# Binder mutations at the surface of an N-acetyltransferase domain

The starting design is a 64-residue helical minibinder directed at an N-acetyltransferase domain-containing protein. All structures and binding effects described here are computed, and however plausible, none has been measured.

Target sequence: MLPTYDAVMVPPSTARLRFRQMTEDDLDVMADLLGDPRVMEFYPSPKTREAARAWIEWNEANYAAHGYGLWIVEDHNNTFIGDCGLTWQQVCGRRELEVGYHVRTELQGRGLATEAAAACRDHARSIGVEHLVAIIHPENVRSQRVAVKIGLSLEAEDSTGGMRRLVYGGNL

Starting binder sequence: MLTREEVEKTVRAVARKILPDPAEAEKQTQSALKMLDLTGQLGKFKKEDLEIYMDGYFRVKKAK

This is the structural model for those sequences.
Amino acid sequence: MLPTYDAVMVPPSTARLRFRQMTEDDLDVMADLLGDPRVMEFYPSPKTREAARAWIEWNEANYAAHGYGLWIVEDHNNTFIGDCGLTWQQVCGRRELEVGYHVRTELQGRGLATEAAAACRDHARSIGVEHLVAIIHPENVRSQRVAVKIGLSLEAEDSTGGMRRLVYGGNL
Amino acid sequence: MLTREEVEKTVRAVARKILPDPAEAEKQTQSALKMLDLTGQLGKFKKEDLEIYMDGYFRVKKAK
């Protein structure tokens, strides 16, 4: 049971991280993040600036429709870290809520994705979400380790579009 | 899952509900379809979920 609605529903801050909604003012940092081939290694291609703008619009609509989406992740000095959050995905013929994350290349390997994803998992639990997934390329070992560290386990594989993806999941 | 044609019809119906000017509703329908394509979300909705999502999208666009 949720006690009341708050004006802004983002995950609580962590030891190193805080969350906020993305807006059009974040286009430059989002375009740099999603246009970086090292960040986007396991995607078909990095995103153009136009696709990064669409990503922001997608999340603004997610916030309006559901109260969640991918959020901007910053440290406590307002340094941009990446994005992380909760989006609905179609996988294995079902609609599943996915935790997803991208961390700037220079900041990877410091447990920041795990810290952000765990906060998003706890937020999902607090708003009554019953099941959470992470949908991950089979060669993306780092993201698979993040999924395991936040309590998800391998549940299925999805081959939609000819690309095999691992579905890590867990009940909340 | 919805076909591309069913997605377009649903998106247009929601746009026309929220945006009173038919020309603007059609313009924003095409923008929404482009956004869904660029984000890889085209064809990933059942109708009811798409309606909820597009209601949010067009209300954001209307407010701007």

The binder rests mainly on a helical stretch of the target. From its second helix, Met35, Leu38 and Thr39 together cover target Glu50, Ala51, Ala54 and Trp58, and the loop residue Gln41 also touches that tryptophan. From its third helix, Tyr53 lies against target Trp58, Ala61 and Asn62, with Tyr57 also on Ala61. Binder Met1 reaches Gln90 on a target strand. Salt bridges join binder Lys34 to target Glu50, Asp49 to Arg95, Lys61 to Glu57, and Lys64 to Glu24 and Glu60.

Each variant mutates the binder and is compared with the current lead, initially the starting design.

## 1. Met1→Leu and Lys44→Gln

Together, Met1→Leu and Lys44→Gln render the binder much more potent in predicted binding. Both are loop positions facing target Gln90. Leu1 preserves the methionine's packing, while Gln44, unlike the lysine that only grazed Gln90, packs against it and hydrogen-bonds to its backbone. That bond may contribute, but the two mutations cannot be credited separately. Both are carried into the new lead.

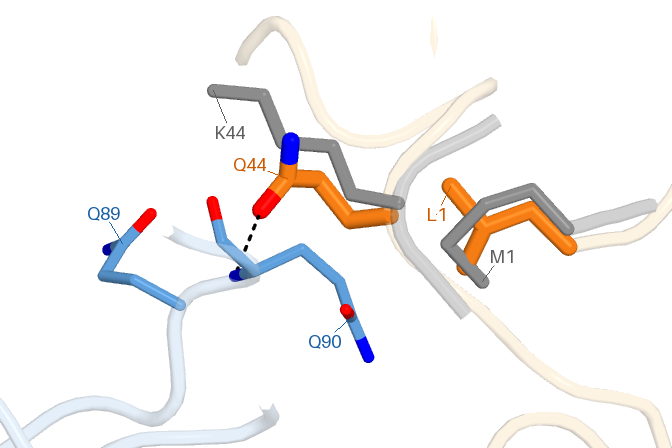
Met1→Leu and Lys44→Gln near target Gln89 and Gln90, with old side chains in gray, new ones in orange and target residues in blue. Each close-up shows one of several predicted models, with close polar atoms joined by dashes; the description keeps to bonds found in a majority of the models.

## 2. Asp49→Glu

For Asp49→Glu, the prediction is worse binding. At this third-helix position, both acids pack against target Arg95 and form a salt bridge with it, and binder Tyr53 even gains a hydrogen bond to target Trp58. The contacts do not explain the decline. Asp49 stays.

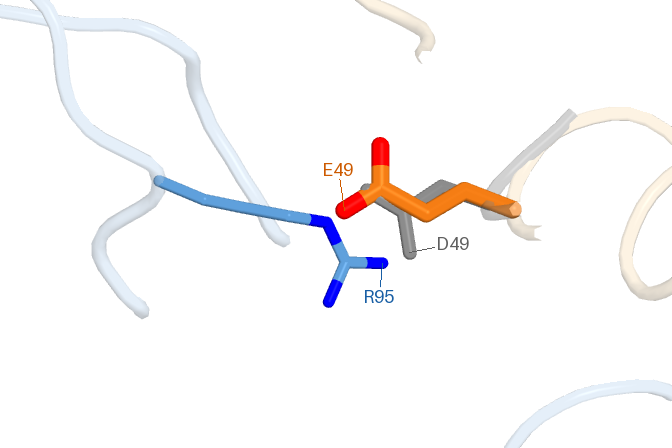
Asp49→Glu beside target Arg95.

## 3. Tyr53→Ser

According to the model, Tyr53→Ser greatly diminishes binding. The tyrosine packs against target Trp58, Ala61 and Asn62 and hydrogen-bonds to the Trp58 backbone, whereas serine makes no lasting contact. The binder shifts, separating its Thr39 from target Trp58 and its Gln44 from target Gln90. Serine is probably too short to reach across from the third helix, and Tyr53 is retained.

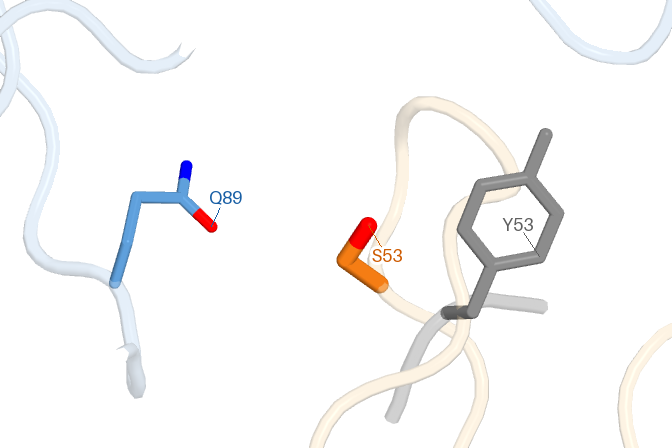
Tyr53→Ser, with the old binder superimposed on the new pose and target Gln89 drawn.

## 4. Leu1→His

The effect of Leu1→His is to lower predicted affinity. Histidine fails to maintain the leucine's packing on target Gln90, and binder Gln44 loses its packing there too. A flexible nonpolar side chain may fit this spot better than a polar ring. The current lead keeps Leu1.

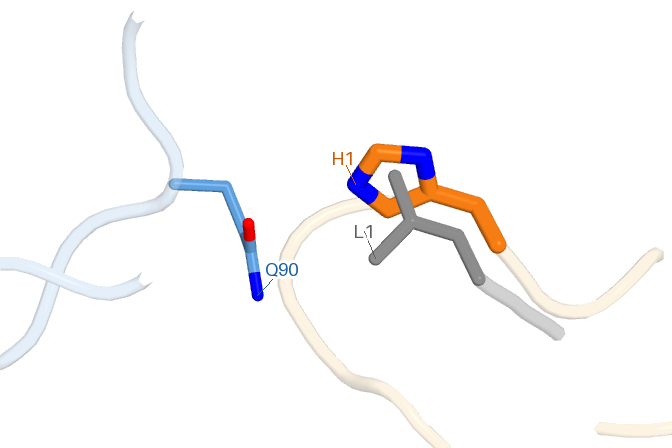
Leu1→His beside target Gln90.

## 5. Leu38→Arg and Tyr57→Trp

When Leu38→Arg and Tyr57→Trp are introduced into the current lead, modelled binding is severely weakened. Leu38 originally covers target Glu50, Ala51 and Ala54, and Tyr57 rests on target Ala61. The variant cannot be placed reliably on the target, so its contacts are unknown. A charge over the alanines or a bulkier ring could each be responsible, and neither mutation is kept.

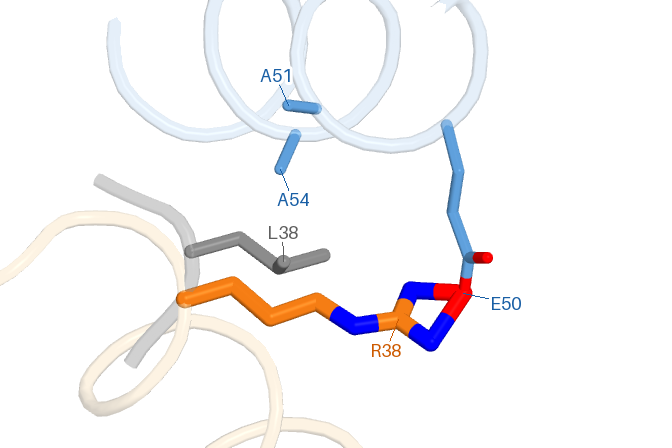
Leu38→Arg with target Glu50, Ala51 and Ala54.

## 6. Gly56→Ala

With Gly56→Ala, the computed verdict for binding is improvement. The third-helix glycine only skims target Ala61, Ala64 and Ala65, while alanine packs against Ala64 and Ala65. Its methyl group plausibly fills a shallow nonpolar gap, and alanine also favors a helix more than glycine does. Although binder Val60 loses contact with target Glu60, this variant becomes the current lead.

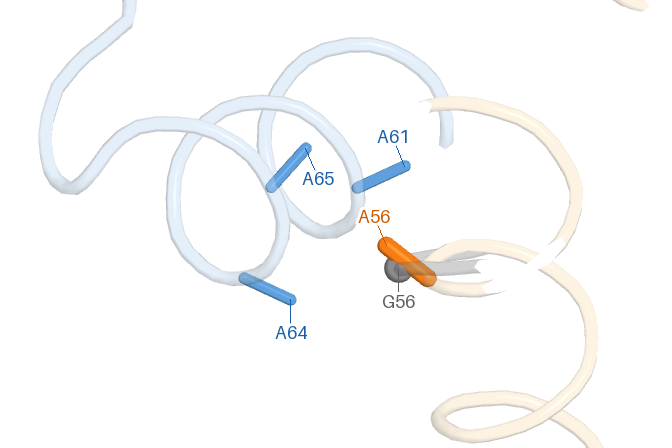
Gly56→Ala facing target Ala61, Ala64 and Ala65.

## 7. Gln44→Tyr

Gln44→Tyr leaves the binder less potent in predicted binding. Tyrosine still packs on target Gln90 but lacks the glutamine's hydrogen bond to its backbone. This suggests that the loop position benefits from a well-placed polar group, which packing alone does not replace. Gln44 remains.

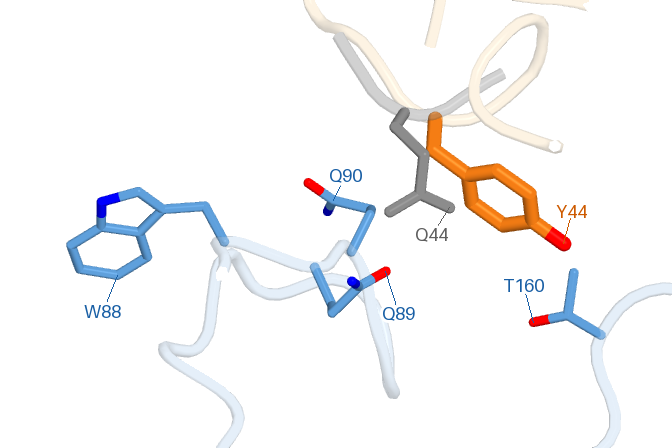
Gln44→Tyr with target Trp88, Gln89, Gln90 and Thr160.

## 8. Tyr57→Asn and Lys64→Met

For Tyr57→Asn combined with Lys64→Met, the prediction is far worse binding. Asn57 still touches target Ala61, but the uncharged Met64 gives up the terminal salt bridge to target Glu60 and finds no stable partner.

Elsewhere, binder Lys61 loses its bridge to target Glu57, and packing disappears between binder Asp49 and target Arg95 and between binder Tyr53 and target Trp58. Tyr53 instead gains a hydrogen bond to target Asn62 and contact with Ala65, while binder Met35 meets target Glu57. Lost charge pairing may matter, but neither mutation is isolated. Both are discarded.

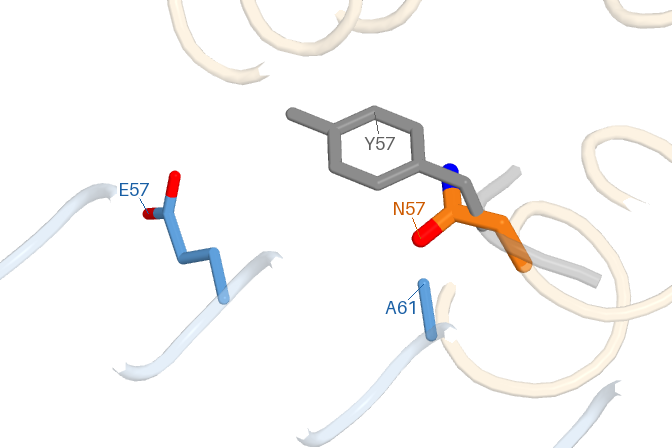
Tyr57→Asn with target Glu57 and Ala61.

## 9. Ala56→Ser

The model indicates that Ala56→Ser diminishes binding. Both residues pack on target Ala64 and Ala65, so no lost contact accounts for the change. A hydroxyl may be poorly accommodated against these methyl groups, and serine is less favorable in a helix. Ala56 is retained.

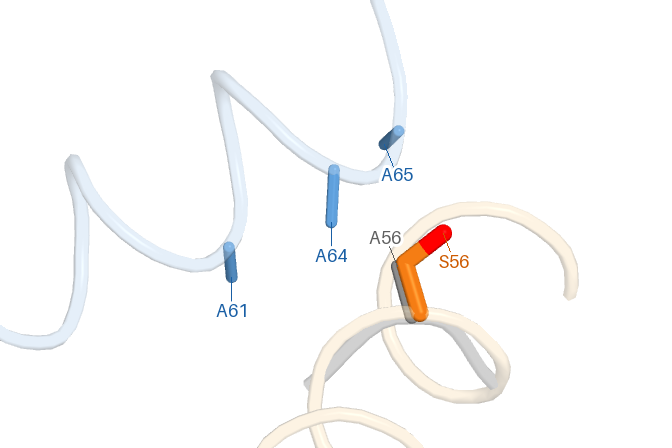
Ala56→Ser facing target Ala61, Ala64 and Ala65.

## 10. Leu38→Ala

Leu38→Ala lowers the computed affinity. Where leucine packs on target Glu50, Ala51 and Ala54, alanine merely brushes Lys47, Ala51 and Ala54. The salt bridge from binder Lys34 to target Glu50 also disappears. Alanine seems too small to fill the space between the helices, and Leu38 stays.

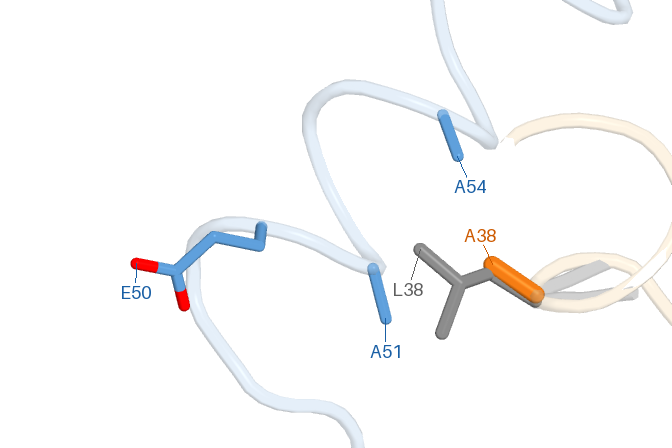
Leu38→Ala with target Glu50, Ala51 and Ala54.

## 11. Lys34→Glu

When Lys34→Glu is introduced, predicted binding is essentially unchanged. Reversing this second-helix charge removes the salt bridge to target Glu50, leaves the glutamate without a steady partner, and costs binder Leu38 its packing on Glu50. The bridge therefore appears to contribute little, perhaps because water competes for both charges. The current lead keeps Lys34.

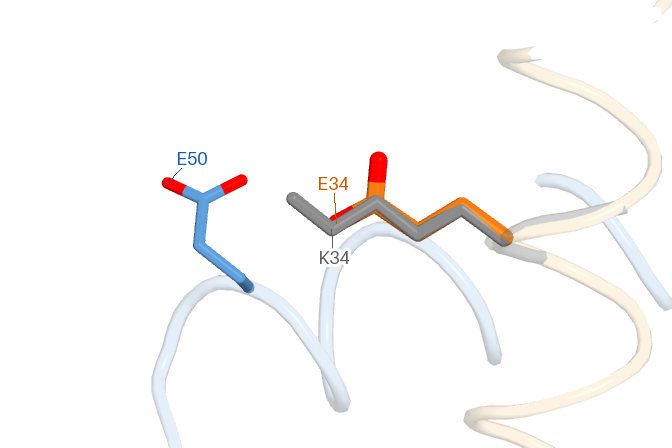
Lys34→Glu beside target Glu50.

## 12. Leu38→Val and Tyr53→Gln

If Leu38→Val and Tyr53→Gln are introduced together, the computed verdict is little or no change in binding. Val38 keeps only the contact with target Ala51. Gln53 gives up the tyrosine's packing and its bond to the target Trp58 backbone, but hydrogen-bonds to target Asn62 and His66. Glutamine, longer than serine, can apparently reach polar partners that may offset the lost packing. The individual effects are unresolved, and neither mutation is adopted.

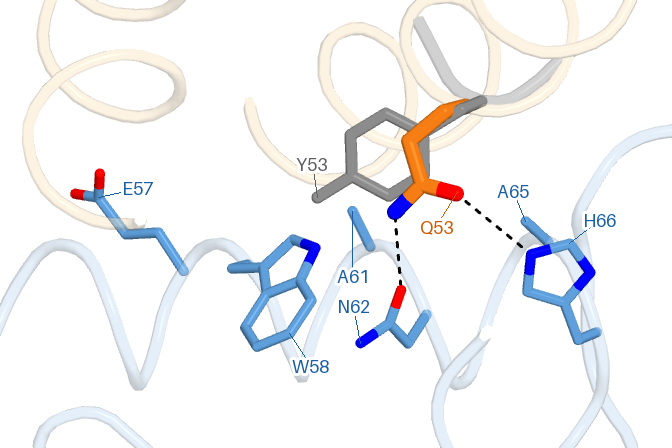
Tyr53→Gln with target Glu57, Trp58, Ala61, Asn62, Ala65 and His66.

## 13. Gln41→His

Gln41→His renders the binder neither more nor less potent in predicted binding. Both side chains pack on target Trp58 from the loop, consistent with an amide and an imidazole offering similar flat surfaces to the indole ring. Gln41 is retained.

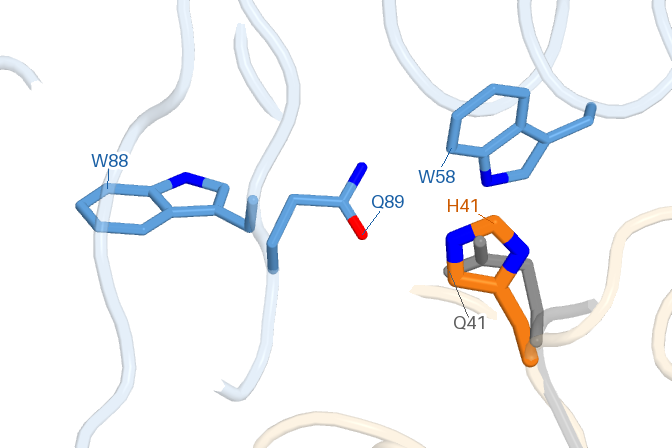
Gln41→His with target Trp58, Trp88 and Gln89.

## 14. Thr39→Val

For Thr39→Val, the prediction is better binding. Valine keeps the threonine's branched shape but exchanges its hydroxyl for a methyl group. It preserves packing on target Ala54 and Trp58 and adds Trp55, while binder Gln41 gains a hydrogen bond to target Gln89. A fully nonpolar side chain probably suits this tryptophan-lined patch. The variant becomes the current lead.

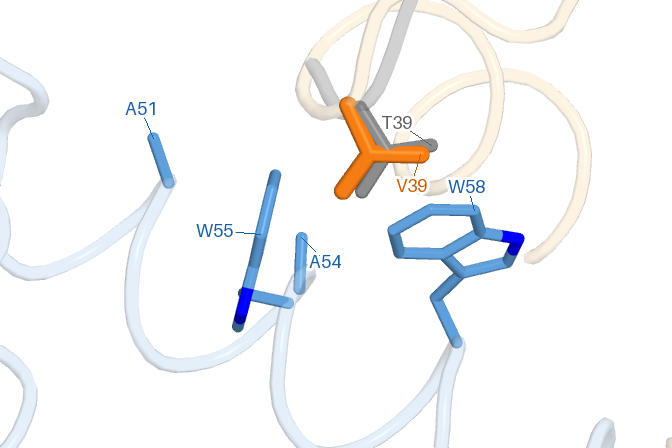
Thr39→Val with target Ala51, Ala54, Trp55 and Trp58.

## 15. Val39→Ala

By the model's account, Val39→Ala diminishes binding. Alanine still touches target Ala54 and Trp58 but no longer reaches Trp55. Binder Gln41 loses its hydrogen bond to target Gln89, and binder Gln44 its packing on target Gln90. Size thus seems to matter here alongside nonpolar character, and Val39 stays.

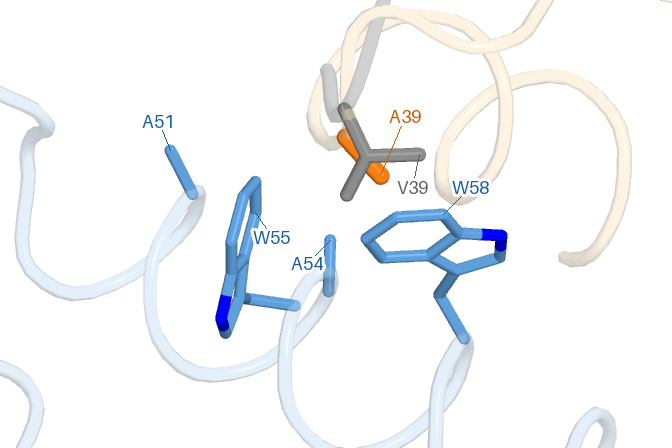
Val39→Ala with target Ala51, Ala54, Trp55 and Trp58.

## 16. Leu38→Phe

Leu38→Phe keeps predicted affinity about where it was. Phenylalanine covers target Glu50, Ala51 and Ala54 as leucine does, and a backbone hydrogen bond forms with target Lys47, while the bridge from binder Lys34 to Glu50 is lost. The site appears to accept a larger hydrophobic residue without rewarding it. Leu38 is retained.

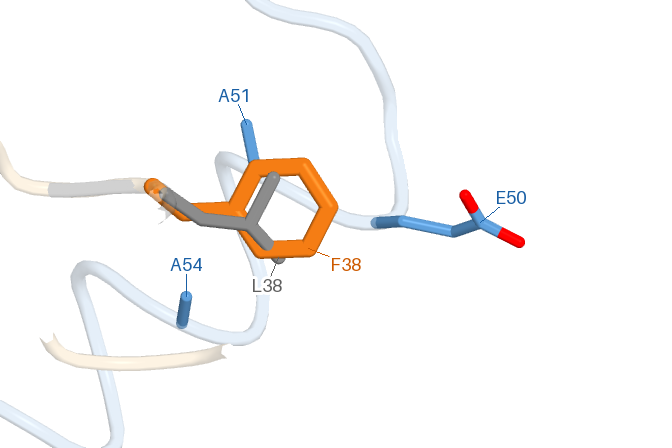
Leu38→Phe with target Glu50, Ala51 and Ala54.

## Final design and target preferences

The best design is variant 14, carrying Met1→Leu, Thr39→Val, Lys44→Gln and Gly56→Ala. Its interface is modelled with confidence, and it is predicted to bind far better than the starting design.

Final binder sequence: LLTREEVEKTVRAVARKILPDPAEAEKQTQSALKMLDLVGQLGQFKKEDLEIYMDAYFRVKKAK

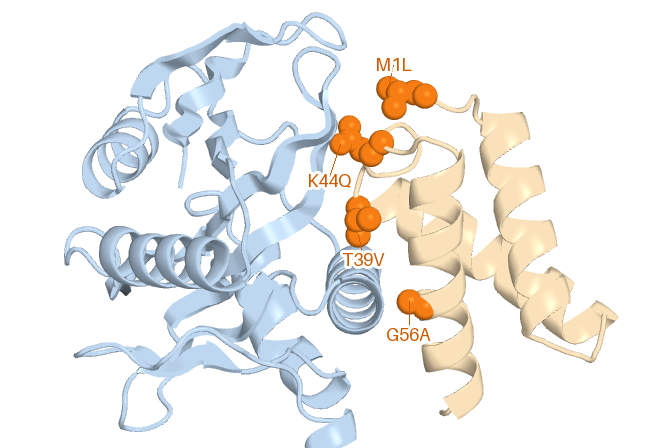
The final complex, with the target in pale blue, the binder in pale orange and side chains that differ from the start as orange spheres.

The predictions favor nonpolar side chains sized to the target's helical surface of alanines and tryptophans. These are leucine or phenylalanine at binder position 38 over target Ala51 and Ala54, valine at 39 against target Trp55 and Trp58, and alanine at 56 against target Ala64 and Ala65. Binder position 53 appears to need reach, supplied by tyrosine or possibly glutamine, the latter seen only alongside Val38.

Around target Gln90, the predictions favor binder Leu1 for packing and Gln44 for a backbone hydrogen bond. Aspartate is preferred to glutamate at binder position 49, opposite target Arg95. Binder positions 34 and 41 tolerate the substitutions tried, whereas Tyr57 and Lys64 are prudently kept, since each changed only in pairs that fared far worse.

The predictions disfavor shrinking binder positions 38 or 39 to alanine or 53 to serine, placing a hydroxyl at 39 or 56, and substituting histidine at 1 or tyrosine at 44.